Q: What is the target, and how does the starting design sit on it?

The target, an N-acetyltransferase from Pseudoalteromonas: MNLLTSDRFKLRYLEAADASAKYLNWLNSGVSEFILNKPESNSGLVAYIEEQLADKDVYFYGIFTLDCDEHIGNIKFIIKGKSRDCVEMGILIGEKAWHGKGVAKEVIECFARHAKQQLGITKMQLGVDSANTAAVSAYYKIGFKVVDDGRNDGGLTMLWEF

The starting antibody Fv: VH: EVQLVESGGGLVQPGGSLRLSCAASGFTFDDYDMHWVRQAPGKGLEWVASIKVYNGKTYYADSVKGRFTISADTSKNTAYLQMNSLRAEDTAVYYCARTRRGTGYFGYDRDYWGQGTLVTVSS VL: DIQMTQSPSSLSASVGDRVTITCRASQSIYNRLAWYQQKPGKAPKLLIYSASRLDSGVPSRFSGSRSGTDFTLTISSLQPEDFATYYCQQRRSNPRTFGQGTKVEIK

In silico complex, binder last:
């Protein structure tokens, strides 16, 4: 599970060296509008990456292009529940040139195939602000369904059973 | 319907202990982070403690660190605040609140608050 | 810790007035700021999250804005039910600190 490959990308665990100026720039720009807990410095970002890697229930991947090894975004999964058959997912496509090119669908499906085969994971869940209409639309196209519409706080819980 | 119901407040002597409860209903408890916020009479709001329910990680204000313990029991859908070595300055209405847990990339910045429970620390 | 400096501490206004309340963060918090309304004897009610997004059911006369580390809550035309105390809160990092509050009173 430490290296996954799709048609155009590889997913590998982030490392301290991946705390780049490019990654910090994503966190300071509009592409991260709905991202929470954003480190402001290189040392803060290194600490964040190391904290995630130390948690055995967390899979924190960088998304890299196969052709040029370009770091274009991140995807994180956290194992949920006692049965360990579900993950909660969050994704950031930091490079705008890759928006609208099916990256999210490709990498989410890539993880789902390998996680099912190797970890027995059959469900993926996410939380998303209902105001993030672009993300909600993309998740519907992948196969996620709203299972809790957050009537009191506007947060959506979406679930994909694969 | 979402509900957060605080209980366990009351009158206690300085140096005493008290345990507050926040009973949650109407939502999936494991999907949320839980917080305690207090307000002394006639004063502003002060964050006290938080817990990430999914991994048990806790955070405390310096004013309460070492004396207060936040916990969560997922089998009872309840968060707790154990308050030890109470002081007069701990007198406040204690609110619990929830925020929707995200992975850090798509979390919620909205919250929902209970109605509070009064703690009075007086000789 | 991130300090939130809220101003003014109180103000007097008439129904129909435009009211502006400000918060300054001691360091960058991006858009991780919330505004609350609190009436006596009640829990705080969320008005605005992410600096400028209205919570469900909040009247459109409320708005929030950000310029760097300066945040503004504006009430475009004050109504009788808007006389209350208002708080900002930063949510970028722990401790998730509040401003000291602004009491809006009838003139």

A: All structures and effects here are predictions, with no binding measurements behind them. Numbering is sequential along each chain. Heavy-chain CDR-H3 makes most of the contacts, reaching the target's strands around E88 and G127 and its loop at L36. The light chain lies against target residues from E33 to K38 and touches D129.

Q: What does heavy-chain G104->L do in CDR-H3?

A: It is predicted to be damaging. The glycine forms a backbone hydrogen bond with target L36, whereas the leucine variant cannot be placed with confidence. This spot may need glycine's small size or flexibility.

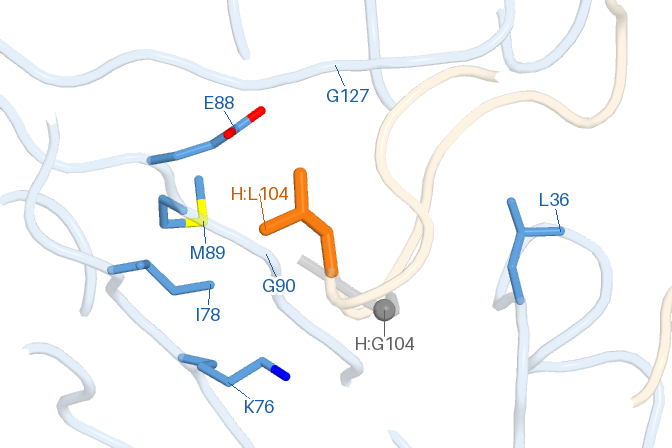
Heavy-chain G104->L near target L36 and E88, with the old side chain gray, the new one orange and target residues blue. Throughout, dashed lines are the polar contacts of just the one model drawn; the discussion ignores those that don't recur across predictions.

Q: And light-chain R53->E, in CDR-L2?

A: This is also predicted to be damaging. The arginine pairs with target E33 and rests against F34. Glutamate would probably repel E33, though the variant's binding position is too uncertain to show this.

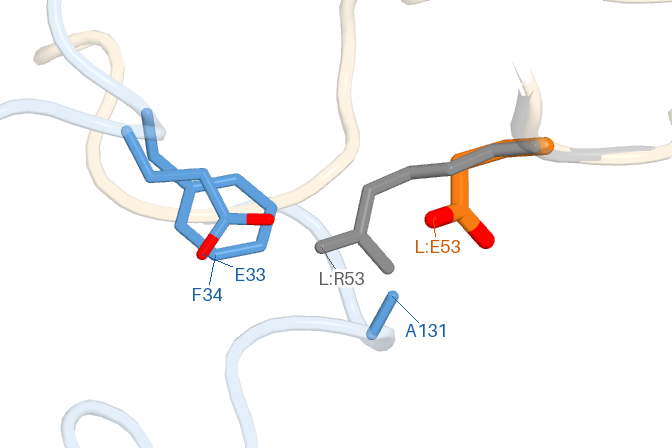
Light-chain R53->E laid onto the earlier pose, beside target E33 and F34.

Q: What about heavy-chain Y105->F with light-chain R32->Q?

A: The pair is predicted to be tolerated, leaving the baseline, the best design so far, unchanged. Without its hydroxyl, the CDR-H3 ring loses hydrogen bonds to target Y23 and N74 but packs among Y23, I35, Y48 and F60. In CDR-L1, glutamine swaps contact with target L36 for a hydrogen bond to the E33 backbone. Gains and losses may cancel.

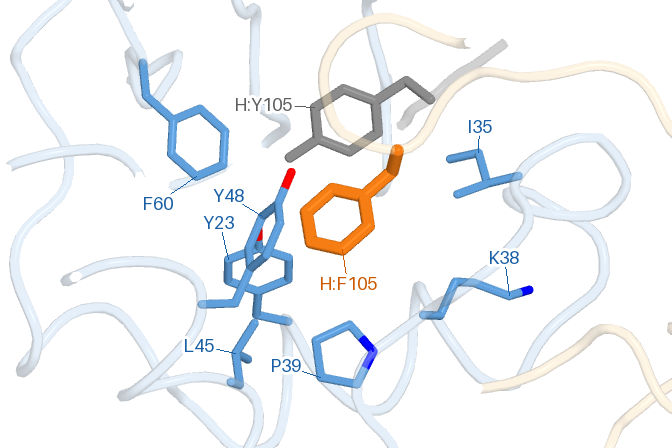
Heavy-chain Y105->F among target Y23, I35, Y48 and F60.

Q: How do heavy-chain K52->R and R100->Y fare together?

A: They are predicted to be highly advantageous, and both enter the baseline. Position 52, in CDR-H2, has no lasting target contact either way. In CDR-H3, R100's salt bridge to target E88 gives way to tyrosine hydrogen bonds with K80, E88, Q125 and R151. A neutral, polar ring plausibly suits these mixed charges better. The pose also shifts, and this trial cannot divide the credit between the mutations.

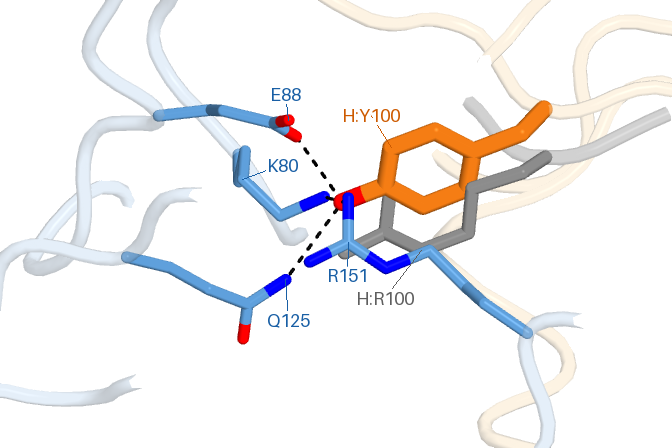
Heavy-chain R100->Y by target K80, E88, Q125 and R151, with the old binder laid onto the new pose.

Q: What follows from heavy-chain Y100->F plus Y105->V?

A: The combination is predicted to be severely damaging. Lacking the hydroxyl, F100 loses the tyrosine's hydrogen bonds and lies against target G127. V105 keeps contact with target I35 but leaves G90, I91 and L92 for L36 and Y48. Either mutation could be responsible.

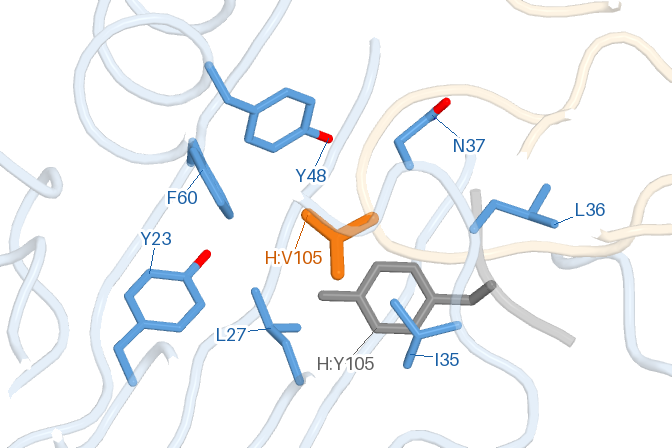
Heavy-chain Y105->V near target I35, L36 and Y48, with the old binder laid onto the new pose.

Q: How about heavy-chain G102->N, in CDR-H3?

A: It is predicted to be damaging. Glycine only grazes target I78 and E88, while asparagine leans on L36. Neighbouring heavy-chain R101 loses its salt bridge to target D55 and sits near the like-charged K80, suggesting that the added side chain disturbs the loop.

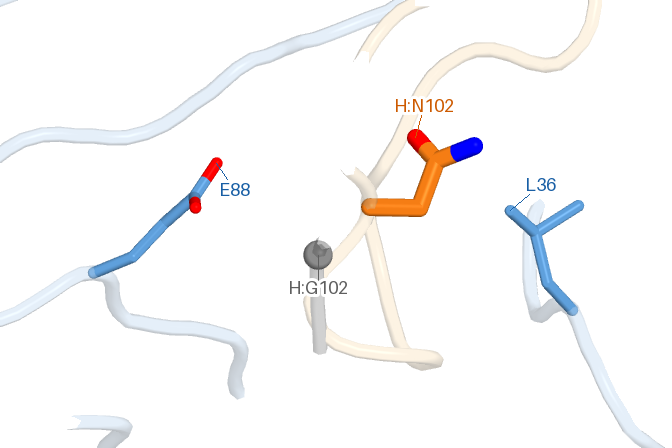
Heavy-chain G102->N with target L36 and E88.

Q: And heavy-chain Y100->K?

A: Lysine is predicted to be very damaging. It merely brushes target E88 and T157, replacing neither the ring's packing nor its hydrogen bonds. Its charge may also be unwelcome near target K80 and R151.

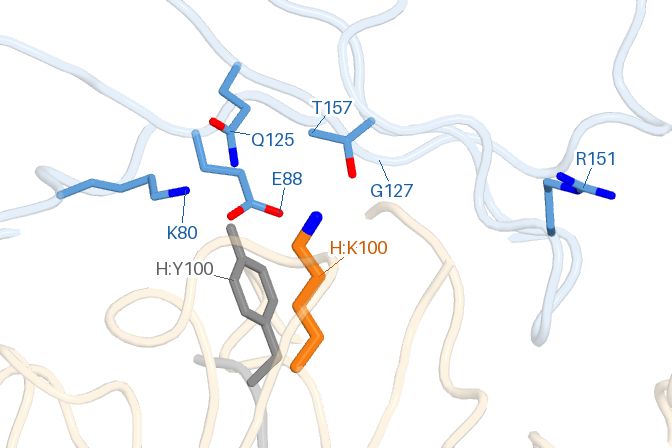
Heavy-chain Y100->K amid target K80, E88, Q125 and R151.

Q: What happens with heavy-chain D109->N, in CDR-H3?

A: This mutation is predicted to be strongly damaging. Contact with target L36 fades, and the heavy chain loses its links from Y54 to target D57 and from R101 to target D55. The local change hardly explains so large an effect; perhaps the aspartate's charge supports the loop's shape.

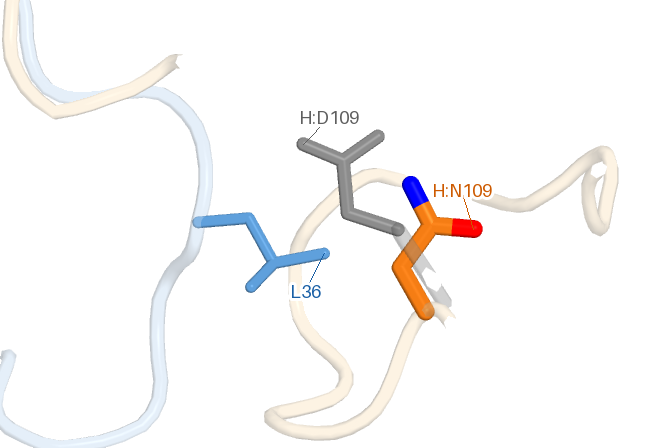
Heavy-chain D109->N beside target L36.

Q: What of heavy-chain Y54->I with Y105->L?

A: Together they are predicted to be damaging. In CDR-H2, isoleucine gives up the tyrosine's hydrogen bond to target D57 and its packing on G81. L105 stays by target I35 but moves toward N37, P39 and Y48, and the pose shifts. The loss of either ring might matter.

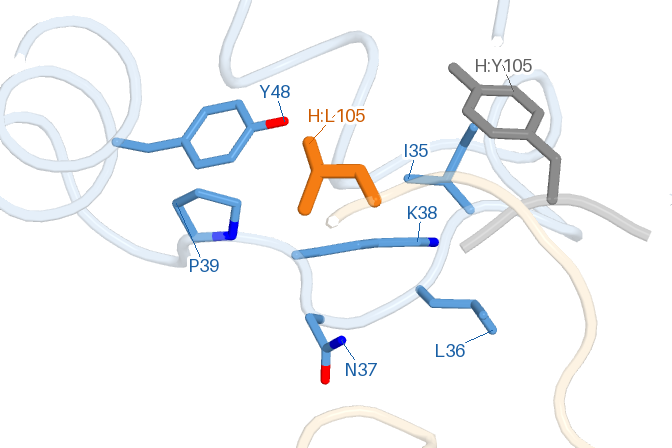
Heavy-chain Y105->L near target I35, N37, P39 and Y48, with the old binder laid onto the new pose.

Q: How does heavy-chain G56->D, in CDR-H2, turn out?

A: It is predicted to be advantageous and joins the baseline. Glycine has no consistent target contact, but aspartate forms a salt bridge with K82 in a target loop, the likely source of the gain. Heavy-chain T103 also acquires a hydrogen bond to target E88.

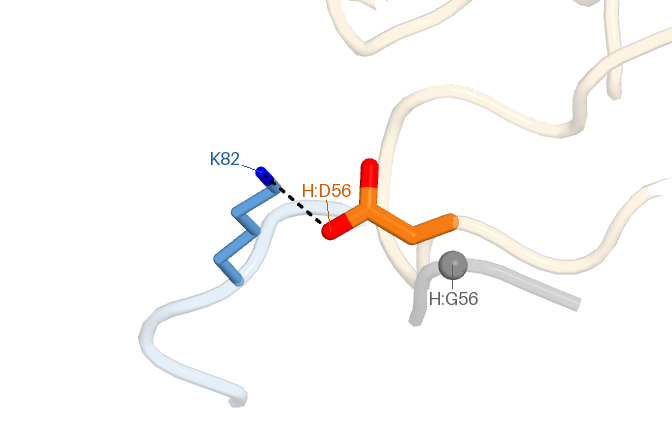
Heavy-chain G56->D beside target K82.

Q: And heavy-chain D31->Q, in CDR-H1?

A: Glutamine is predicted to be advantageous, so it is carried forward. The aspartate has a salt bridge to target K80 but sits near the like-charged D149. Glutamine still packs against K80 and hydrogen-bonds to Q125 and R151. Those bonds and the relief from repulsion seem to outweigh the lost bridge.

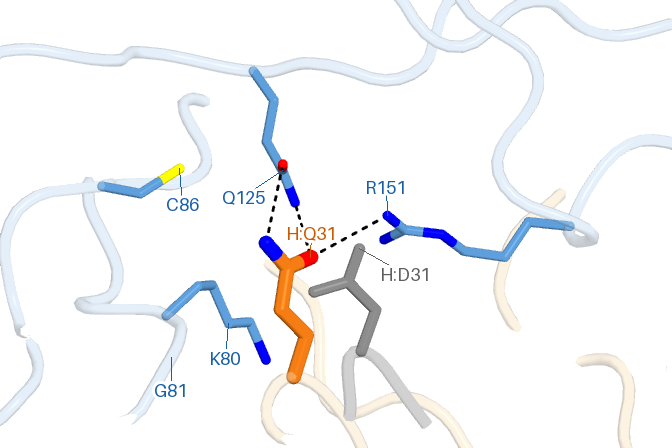
Heavy-chain D31->Q near target K80, Q125 and R151.

Q: What does heavy-chain Y100->L do?

A: It is predicted to be severely damaging. Leucine keeps no stable contact where tyrosine engages target K80, E88, Q125 and R151. A shorter, purely hydrophobic side chain apparently cannot serve this polar patch.

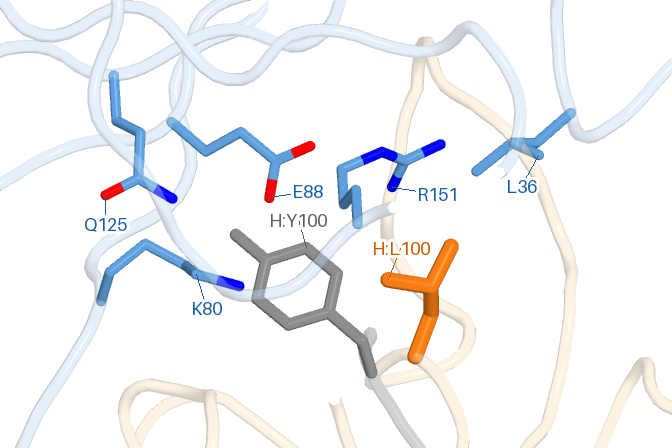
Heavy-chain Y100->L with target K80, E88, Q125 and R151.

Q: What about heavy-chain F27->L with D56->E?

A: The pair is predicted to be highly damaging. In CDR-H1, F27 only skims target D149 and leucine loses that touch, while E56 keeps the salt bridge to target K82. These contacts do not explain the drop. F27 may support its own loop, but neither mutation is tested alone.

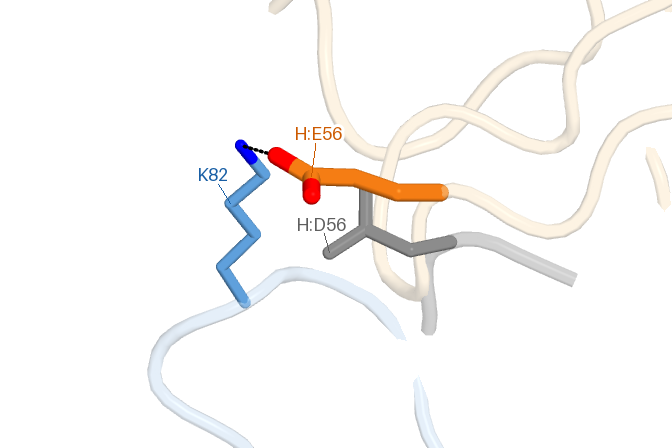
Heavy-chain D56->E beside target K82.

Q: And heavy-chain Y100->A with light-chain Y30->F?

A: This is predicted to be damaging. Alanine loses all of the tyrosine's steady contacts. In CDR-L1, F30 stays against target K38, P39 and Y48, exchanging N37 for G44. The other substitutions at position 100 make alanine the likelier cause, though it is not isolated.

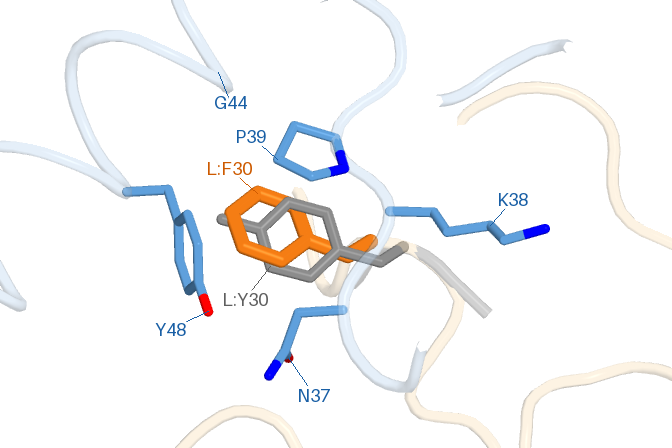
Light-chain Y30->F near target K38, P39, G44 and Y48.

Q: Which design comes out best?

A: The one carrying heavy-chain K52->R, R100->Y, G56->D and D31->Q. It is predicted to be far better than the start, with a confidently modelled interface.

Its sequence: VH: EVQLVESGGGLVQPGGSLRLSCAASGFTFDQYDMHWVRQAPGKGLEWVASIRVYNDKTYYADSVKGRFTISADTSKNTAYLQMNSLRAEDTAVYYCARTYRGTGYFGYDRDYWGQGTLVTVSS VL: DIQMTQSPSSLSASVGDRVTITCRASQSIYNRLAWYQQKPGKAPKLLIYSASRLDSGVPSRFSGSRSGTDFTLTISSLQPEDFATYYCQQRRSNPRTFGQGTKVEIK

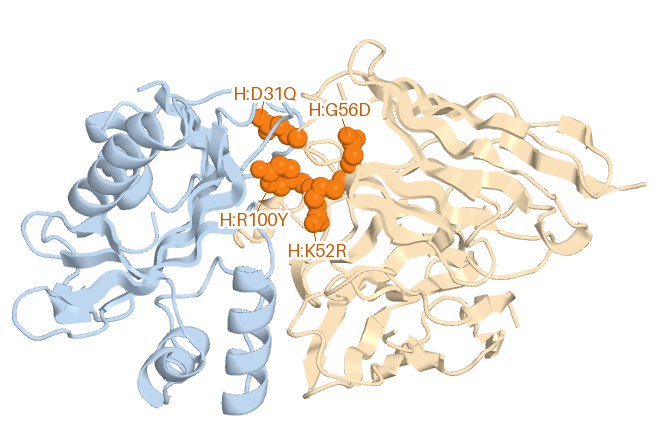
The final complex, with the target pale blue, the binder pale orange and side chains that differ from the start as orange spheres.

Q: What does this target want from a binder?

A: On the heavy chain, the predictions favor tyrosine at 100, supplying both a ring and a hydroxyl to the target's K80, E88, Q125 and R151 patch. They favor neutral, polar glutamine at 31 beside it, and aspartate at 56 facing target K82. In the final model, heavy-chain T103, Y105 and Y108 also grip the target's strands, while heavy-chain G104 and F106 and light-chain Y30 hold the stretch from target F34 to P39.

The predictions argue against enlarging heavy-chain G102 or G104, neutralising D109, replacing Y100 with a charged or aliphatic residue, or reversing the charge of light-chain R53. Keeping heavy-chain F27, Y54 and an aromatic ring at 105 also looks prudent, though that evidence comes only from paired mutations.